# Helix recognition by a nanobody: DUF4325 domain-containing protein from Anaerostipes hadrus

Target, DUF4325 domain-containing protein (possibly one domain of it): MMIQLKSFTKDAASRTKGLQLKTKLEHAIKEERNISVDFDGIDKFASPFFNNSFSALGIQYGFGTIEKIELLNISDNGKLVFDSSIENAKFLTMVKKSPLPL

Starting nanobody, the first template, numbered sequentially along the chain: QVQLVESGGGLVQAGGSLRLSCAASGFTVSKKNMHWYRQAPGKEREWVAAILKAGGIIHYADSVKGRFTISRDNAKNTVYLQMNSLKPEDTAVYYCNVLDLKGLSITQNYWGQGTQVTVSS

Co-folded model of the target and the binder:
Amino acid sequence: MMIQLKSFTKDAASRTKGLQLKTKLEHAIKEERNISVDFDGIDKFASPFFNNSFSALGIQYGFGTIEKIELLNISDNGKLVFDSSIENAKFLTMVKKSPLPL
Amino acid sequence: QVQLVESGGGLVQAGGSLRLSCAASGFTVSKKNMHWYRQAPGKEREWVAAILKAGGIIHYADSVKGRFTISRDNAKNTVYLQMNSLKPEDTAVYYCNVLDLKGLSITQNYWGQGTQVTVSS
Repeated sequence: MMIQLKSFTKDAASRTKGLQLKTKLEHAIKEERNISVDFDGIDKFASPFFNNSFSALGIQYGFGTIEKIELLNISDNGKLVFDSSIENAKFLTMVKKSPLPL
Repeated sequence: QVQLVESGGGLVQAGGSLRLSCAASGFTVSKKNMHWYRQAPGKEREWVAAILKAGGIIHYADSVKGRFTISRDNAKNTVYLQMNSLKPEDTAVYYCNVLDLKGLSITQNYWGQGTQVTVSS
């Protein structure tokens, strides 16, 4: 299943558009499909978008599931914002649940 | 082979400052989540600060917020902990740690030998 971001948003920068993507991704995750997200035509990136889509689903369904999603045509900056959102969500999840084993 | 070497510890009076260094080898510090921990005698090892691999997001334990600053120098492959307004309760062995995850499963977890920080009243 491929989701083209440009079909419903001009950017990957807002919470609202992040929540719209979350809904689309959640459906595909529940169906256990191979998922790709196409960032072609998307030039603006900010953490609220990724926090309220991929990272929120990582918290809900596990980050292993999110790490299987292919990101197509994403710029270097977009990938950095995505990776930052994911790593921050993983850290906060780990800190909330328990200290790291020694 | 991954190696972490802490330095910069010592004896300091309350209100003083120290800068700890963690020189890393066998990996690139900007590509890993890097942490500082501390362990006081008879206590469990406690998390102090983190600097994350992507975007450089930084987190602090509540007990050190506003007093400690974590940073990294990618050219020197080194992570720092600037400790200001030191208190006797900051007395501990300070450890540098590299952590890597796949999902939430630990794939890499290495510790340095530690550096002693002693804060006298």

Every structure and every binding outcome described here is computed by a model; none has been measured.

1. Judged against the running best, I57→S/H59→I is predicted to confer diminished binding to the target. Both positions lie in CDR2 of the nanobody. Serine makes position 57 small and polar, while isoleucine removes the ring and hydrogen-bonding capacity of H59. Neither the template nor this candidate has a reliable modelled pose, so contacts cannot explain the result, and the paired mutations cannot be separated. The template stays unchanged.

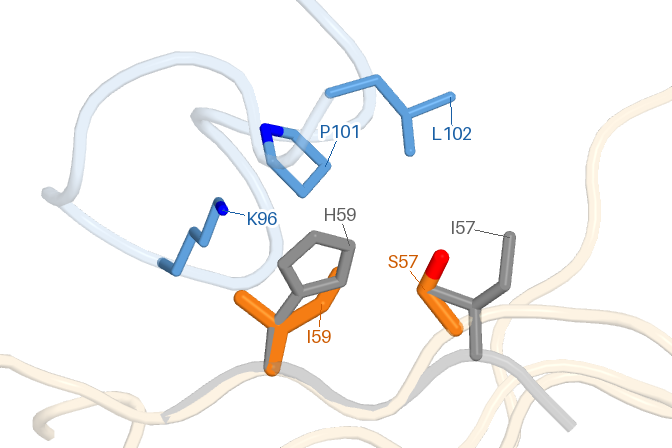
I57→S/H59→I, with old side chains in gray, new ones in orange and target residues K96, P101 and L102 in blue; the old binder is laid onto the new pose. Dashes in these pictures mark polar contacts in a single prediction; some don't hold up in repeat predictions, and the text doesn't count them.

2. With N109→I in place, predicted binding falls. N109 sits late in CDR3, and the mutation exchanges a polar amide for a purely hydrophobic side chain. Again no trustworthy pose exists before or after, so the model offers no contact to account for the loss. N109 is retained.

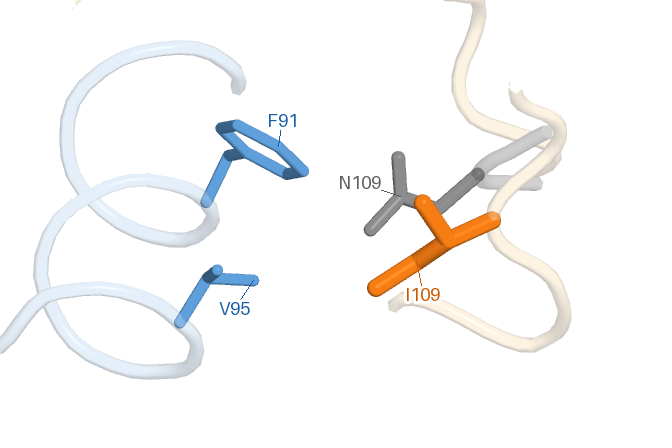
N109→I beside target residues F91 and V95, with the old binder laid onto the new pose.

3. Tried A54→K; binding to the target drops, per model. This CDR2 mutation replaces a very small side chain with a long, positively charged one. The interface is still unresolved in both template and candidate, so whether length or charge is at fault remains open. A54 is kept.

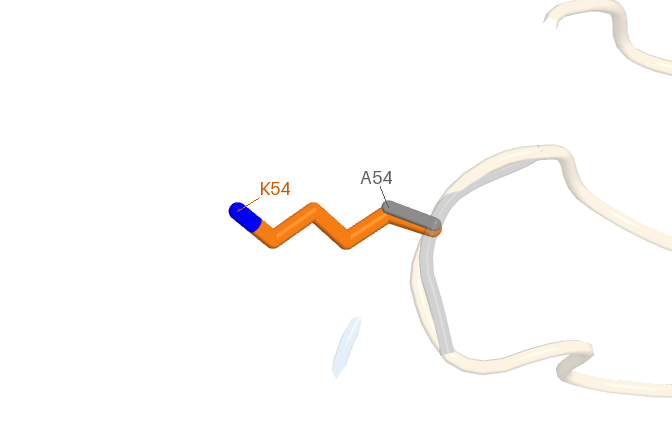
A54→K, with the old binder laid onto the new pose and no target residue close enough to be drawn.

4. If we introduce G103→R, what we will see is looser binding, by the model's estimate. The mutation puts a bulky, charged side chain at a CDR3 position that had none. Without a dependable pose on either side of the change, no contact can be named as lost or gained. G103 remains in the template.

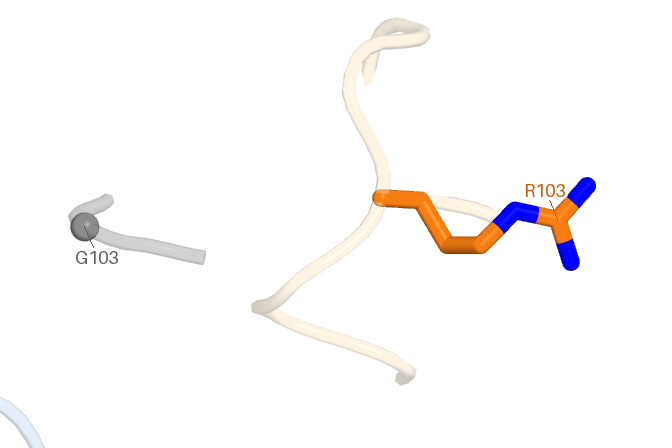
G103→R, with the old binder laid onto the new pose and no target residue close enough to be drawn.

5. Relative to the running best, G55→L/L99→G probably binds far better, according to the model. A defined interface now appears. In CDR2, L55 rests against the target's L80, V81 and S84, and its backbone hydrogen-bonds to S84. In CDR3, G99 has no lasting contact with the target. The new leucine plausibly helps by giving the target's L80 and V81 a hydrophobic partner, but the two mutations arrived together and their shares are unknown. Both are carried forward in the new template.

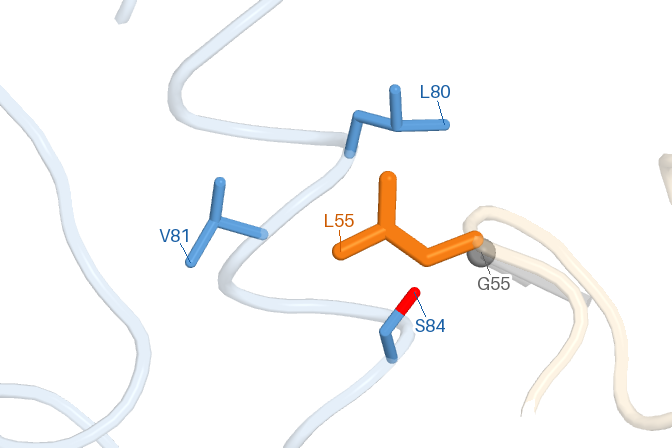
G55→L against target residues L80, V81 and S84.

6. Affinity after N97→G/G103→M stands far below that of the running best, as predicted. Both mutations are in CDR3. N97 had no lasting target contact to lose, whereas G103 lay lightly against the target's F63, E67 and K90; M103 holds none of them. The whole pose shifts, and neighboring L104 loses its contacts with the target's K90 and T93. Methionine's added bulk may disturb this close approach, though the pair leaves the cause unsettled. Neither mutation is kept.

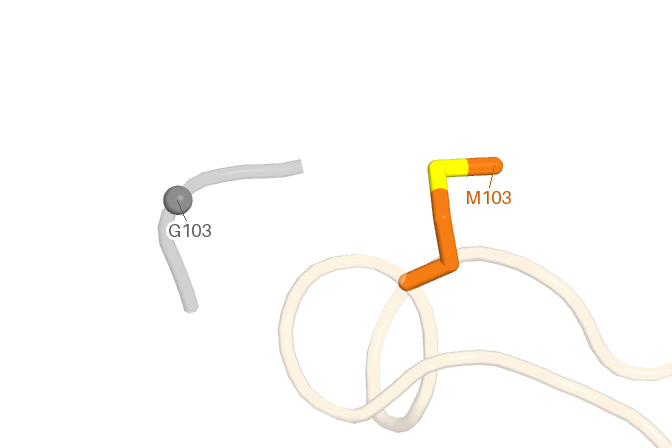
G103→M, with the old binder laid onto the new pose and no target residue close enough to be drawn.

7. Judged against the running best, L55→N is predicted to confer greatly diminished binding to the target. In the template, this CDR2 leucine covers the target's L80, V81 and S84 and adds a backbone hydrogen bond to S84. With asparagine, the model no longer finds a reliable pose at all. A likely reason is that a polar amide is a poor partner for the target's hydrophobic L80 and V81. L55 stays.

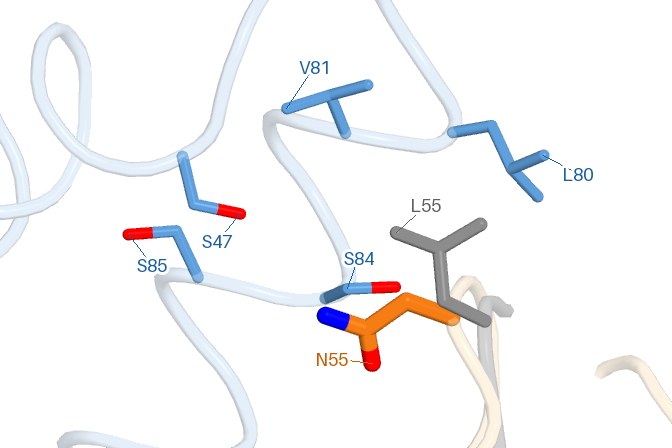
L55→N laid onto the earlier design's pose, with target residues S47, L80, V81, S84 and S85.

8. With N109→V in place, predicted binding falls steeply. The template now has a resolved contact here: the side chain of N109, in CDR3, hydrogen-bonds to the backbone of L102, the target's last residue. V109 makes no lasting contact. Valine's hydrocarbon side chain cannot form a hydrogen bond, which probably contributes to the loss. The template keeps N109.

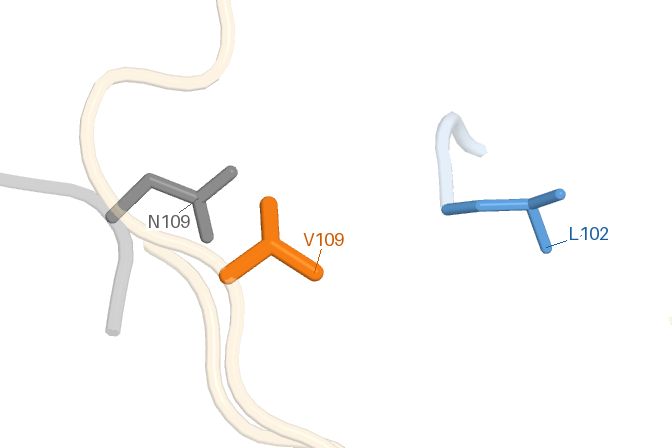
N109→V near target residue L102.

9. Tried L55→Q/L101→F; binding to the target drops sharply, per model. L55, in CDR2, had covered the target's L80, V81 and S84, with a backbone hydrogen bond to S84. L101, in CDR3, had lain against K90 and M94, with a backbone hydrogen bond to K90. The candidate has no dependable pose. Glutamine's polarity probably suits the L80 and V81 surface poorly, but the contribution of phenylalanine cannot be isolated. Both leucines are retained.

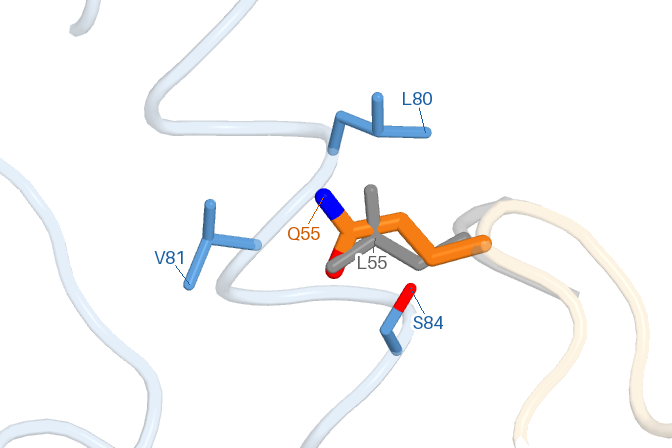
L55→Q near target residues L80, V81 and S84.

10. If we introduce I106→L, what we will see is looser binding, as modelled. I106 is a CDR3 residue whose side chain touches the target's M94; L106 makes no steady contact. Both side chains are hydrophobic and have the same number of atoms, so the difference may lie in where they branch. The isoleucine is kept.

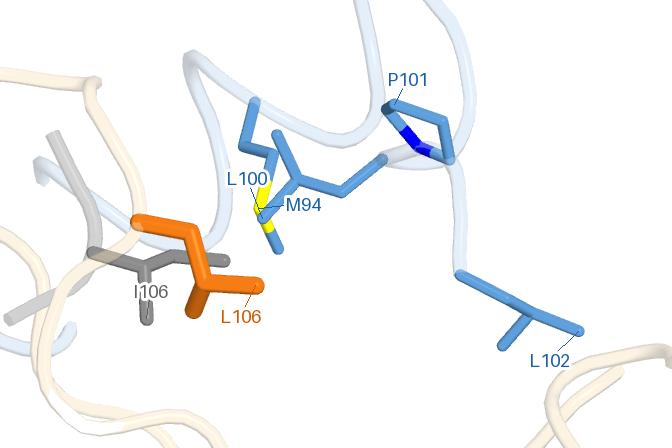
I106→L near target residues M94, L100, P101 and L102.

11. Relative to the running best, I57→N probably binds far worse, on the model's evidence. In CDR2, I57 touches the target's S84 and N88; N57 keeps only N88. Nearby, L55 also loses its contact with V81. Asparagine is smaller and more polar than isoleucine, so it probably covers this surface less well. The template keeps I57.

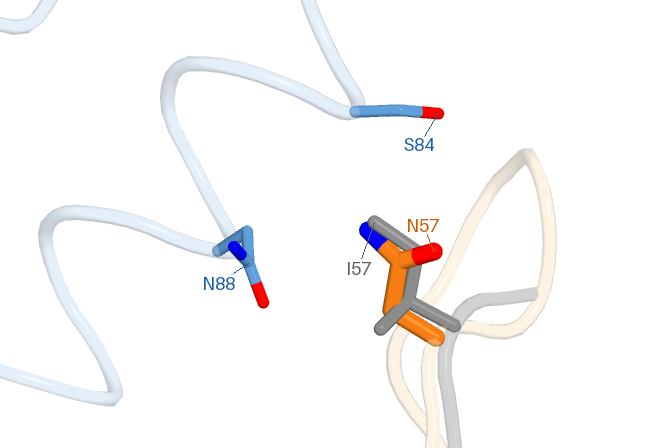
I57→N near target residues S84 and N88.

12. Affinity after A50→V stands above that of the running best, as predicted. Position 50, at the start of CDR2, faces the target's F91 both before and after the mutation, so no new partner explains the gain. Valine is larger than alanine and equally hydrophobic, and may simply cover more of the aromatic ring. V50 joins L55 and G99 in the new template.

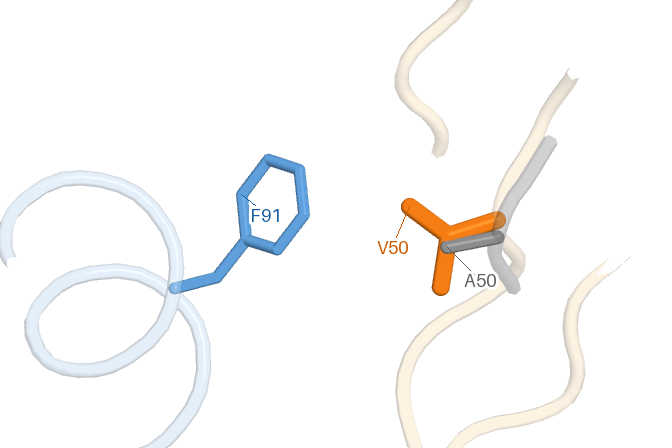
A50→V facing target residue F91.

13. Judged against the running best, L101→G is predicted to confer greatly diminished binding to the target. L101, in CDR3, lies against K90 and M94 of the target; G101 has no steady contact. The damage spreads: A54 loses L80 and D83, and L104 loses F63. Glycine has no side chain with which to hold the target, a probable source of the loss. L101 stays.

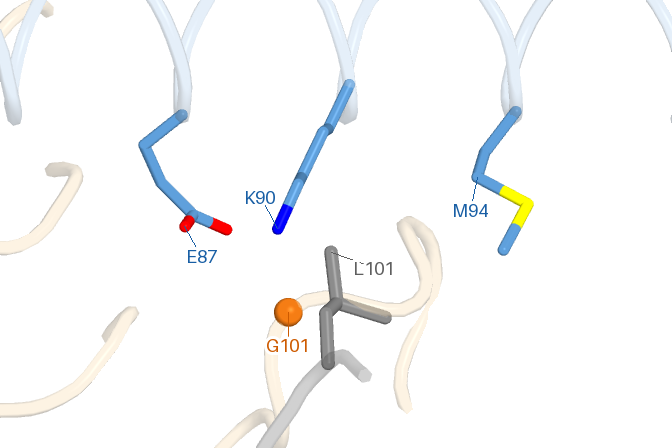
L101→G near target residues E87, K90 and M94.

14. With L104→I in place, predicted binding falls. In CDR3, L104 reaches five target residues: F63, K90, T93, M94 and K97. I104 keeps only T93 and M94. Isoleucine is just as hydrophobic, so the loss probably reflects side-chain shape, with its branch closer to the backbone. The template keeps L104.

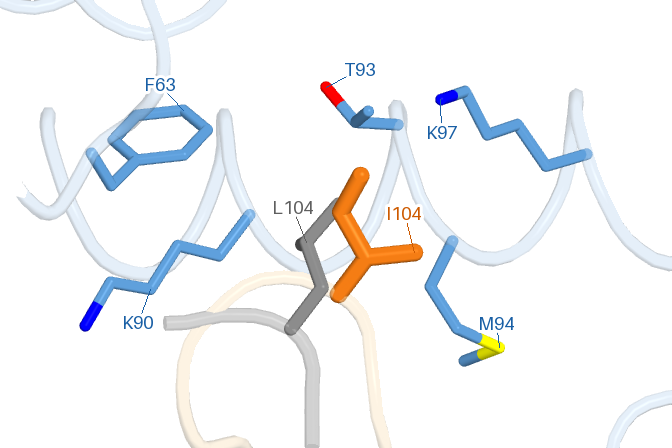
L104→I near target residues F63, K90, T93, M94 and K97.

15. Tried L104→V; binding to the target drops, per model. Valine at this CDR3 position retains T93, M94 and K97 but gives up the template's contacts with the target's F63 and K90. It is hydrophobic but shorter than leucine, and so probably cannot span the same surface. L104 is retained again.

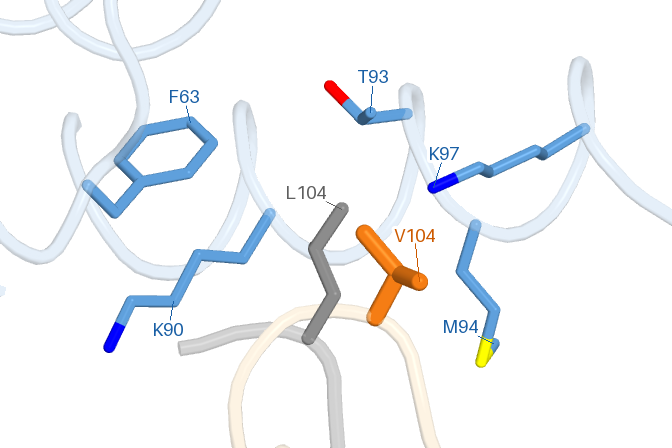
L104→V near target residues F63, K90, T93, M94 and K97.

16. If we introduce L101→T, what we will see is tighter binding, the model predicts. Leucine's contacts with the target's K90 and M94 give way to a hydrogen bond between T101 and K90. Close by in CDR3, the backbone of G103 gains a hydrogen bond to K90 as well. Threonine's hydroxyl is probably a better match than a hydrocarbon for this charged lysine. T101 enters the template.

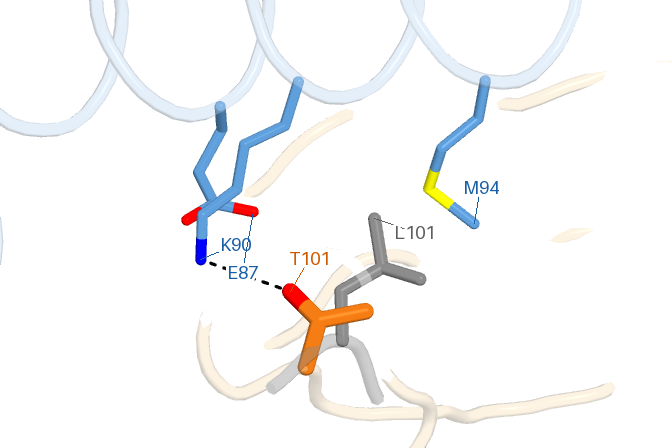
L101→T near target residues E87, K90 and M94.

The overall best candidate is therefore the last template, carrying A50→V, G55→L, L99→G and L101→T. It is predicted to bind far better than the starting nanobody, through a confidently modelled interface.

Final nanobody: QVQLVESGGGLVQAGGSLRLSCAASGFTVSKKNMHWYRQAPGKEREWVAVILKALGIIHYADSVKGRFTISRDNAKNTVYLQMNSLKPEDTAVYYCNVGDTKGLSITQNYWGQGTQVTVSS

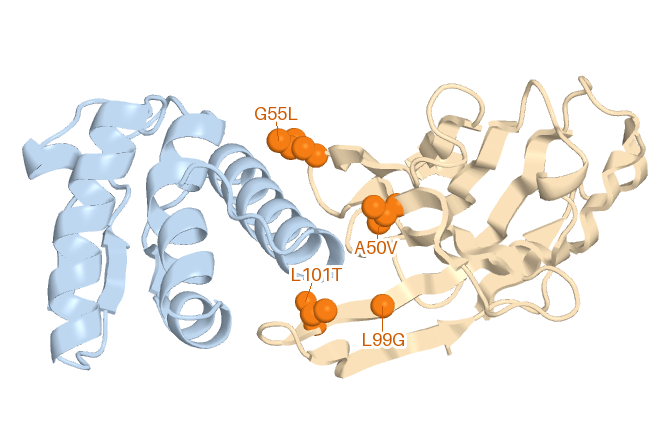
The whole final complex, with the target in pale blue, the binder in pale orange and the side chains that differ from the start as orange spheres.

**What this target wants from a binder**

The target presents a helical surface with hydrophobic patches set among charged and polar residues, and the predictions favor a binder that matches both. CDR2 carries much of the interface. Position 55 favors leucine over asparagine against L80, V81 and S84; glutamine also fared badly, though alongside another mutation. Position 57 favors isoleucine over asparagine beside S84 and N88, and position 50 favors valine over alanine against F91. A54 fits against L80, D83 and S84, and lysine there was unfavorable in the early, unresolved template.

Around these, the final model shows K53 in a salt bridge with E87, N33 hydrogen-bonding to E87, and H59 hydrogen-bonding to N88 while touching F91 and L92. W47 and L52 also meet F91. None of these was tested by a mutation of its own.

In CDR3, K90 is the main polar anchor. Position 101 favors threonine over leucine, and leucine over glycine. Position 104 favors leucine over the isoleucine and valine tried, for its reach to F63 and K90. G103 uses its backbone to hydrogen-bond with E67 and K90; arginine and methionine both fared worse there, the latter in a pair. At 109, asparagine is favored over isoleucine and valine, and at 106, isoleucine over leucine, although neither residue appears among the final model's main contacts.

The predictions therefore advise against polar amides facing L80 and V81, side chains too short to span the F63 and K90 surface, and bulk at G103.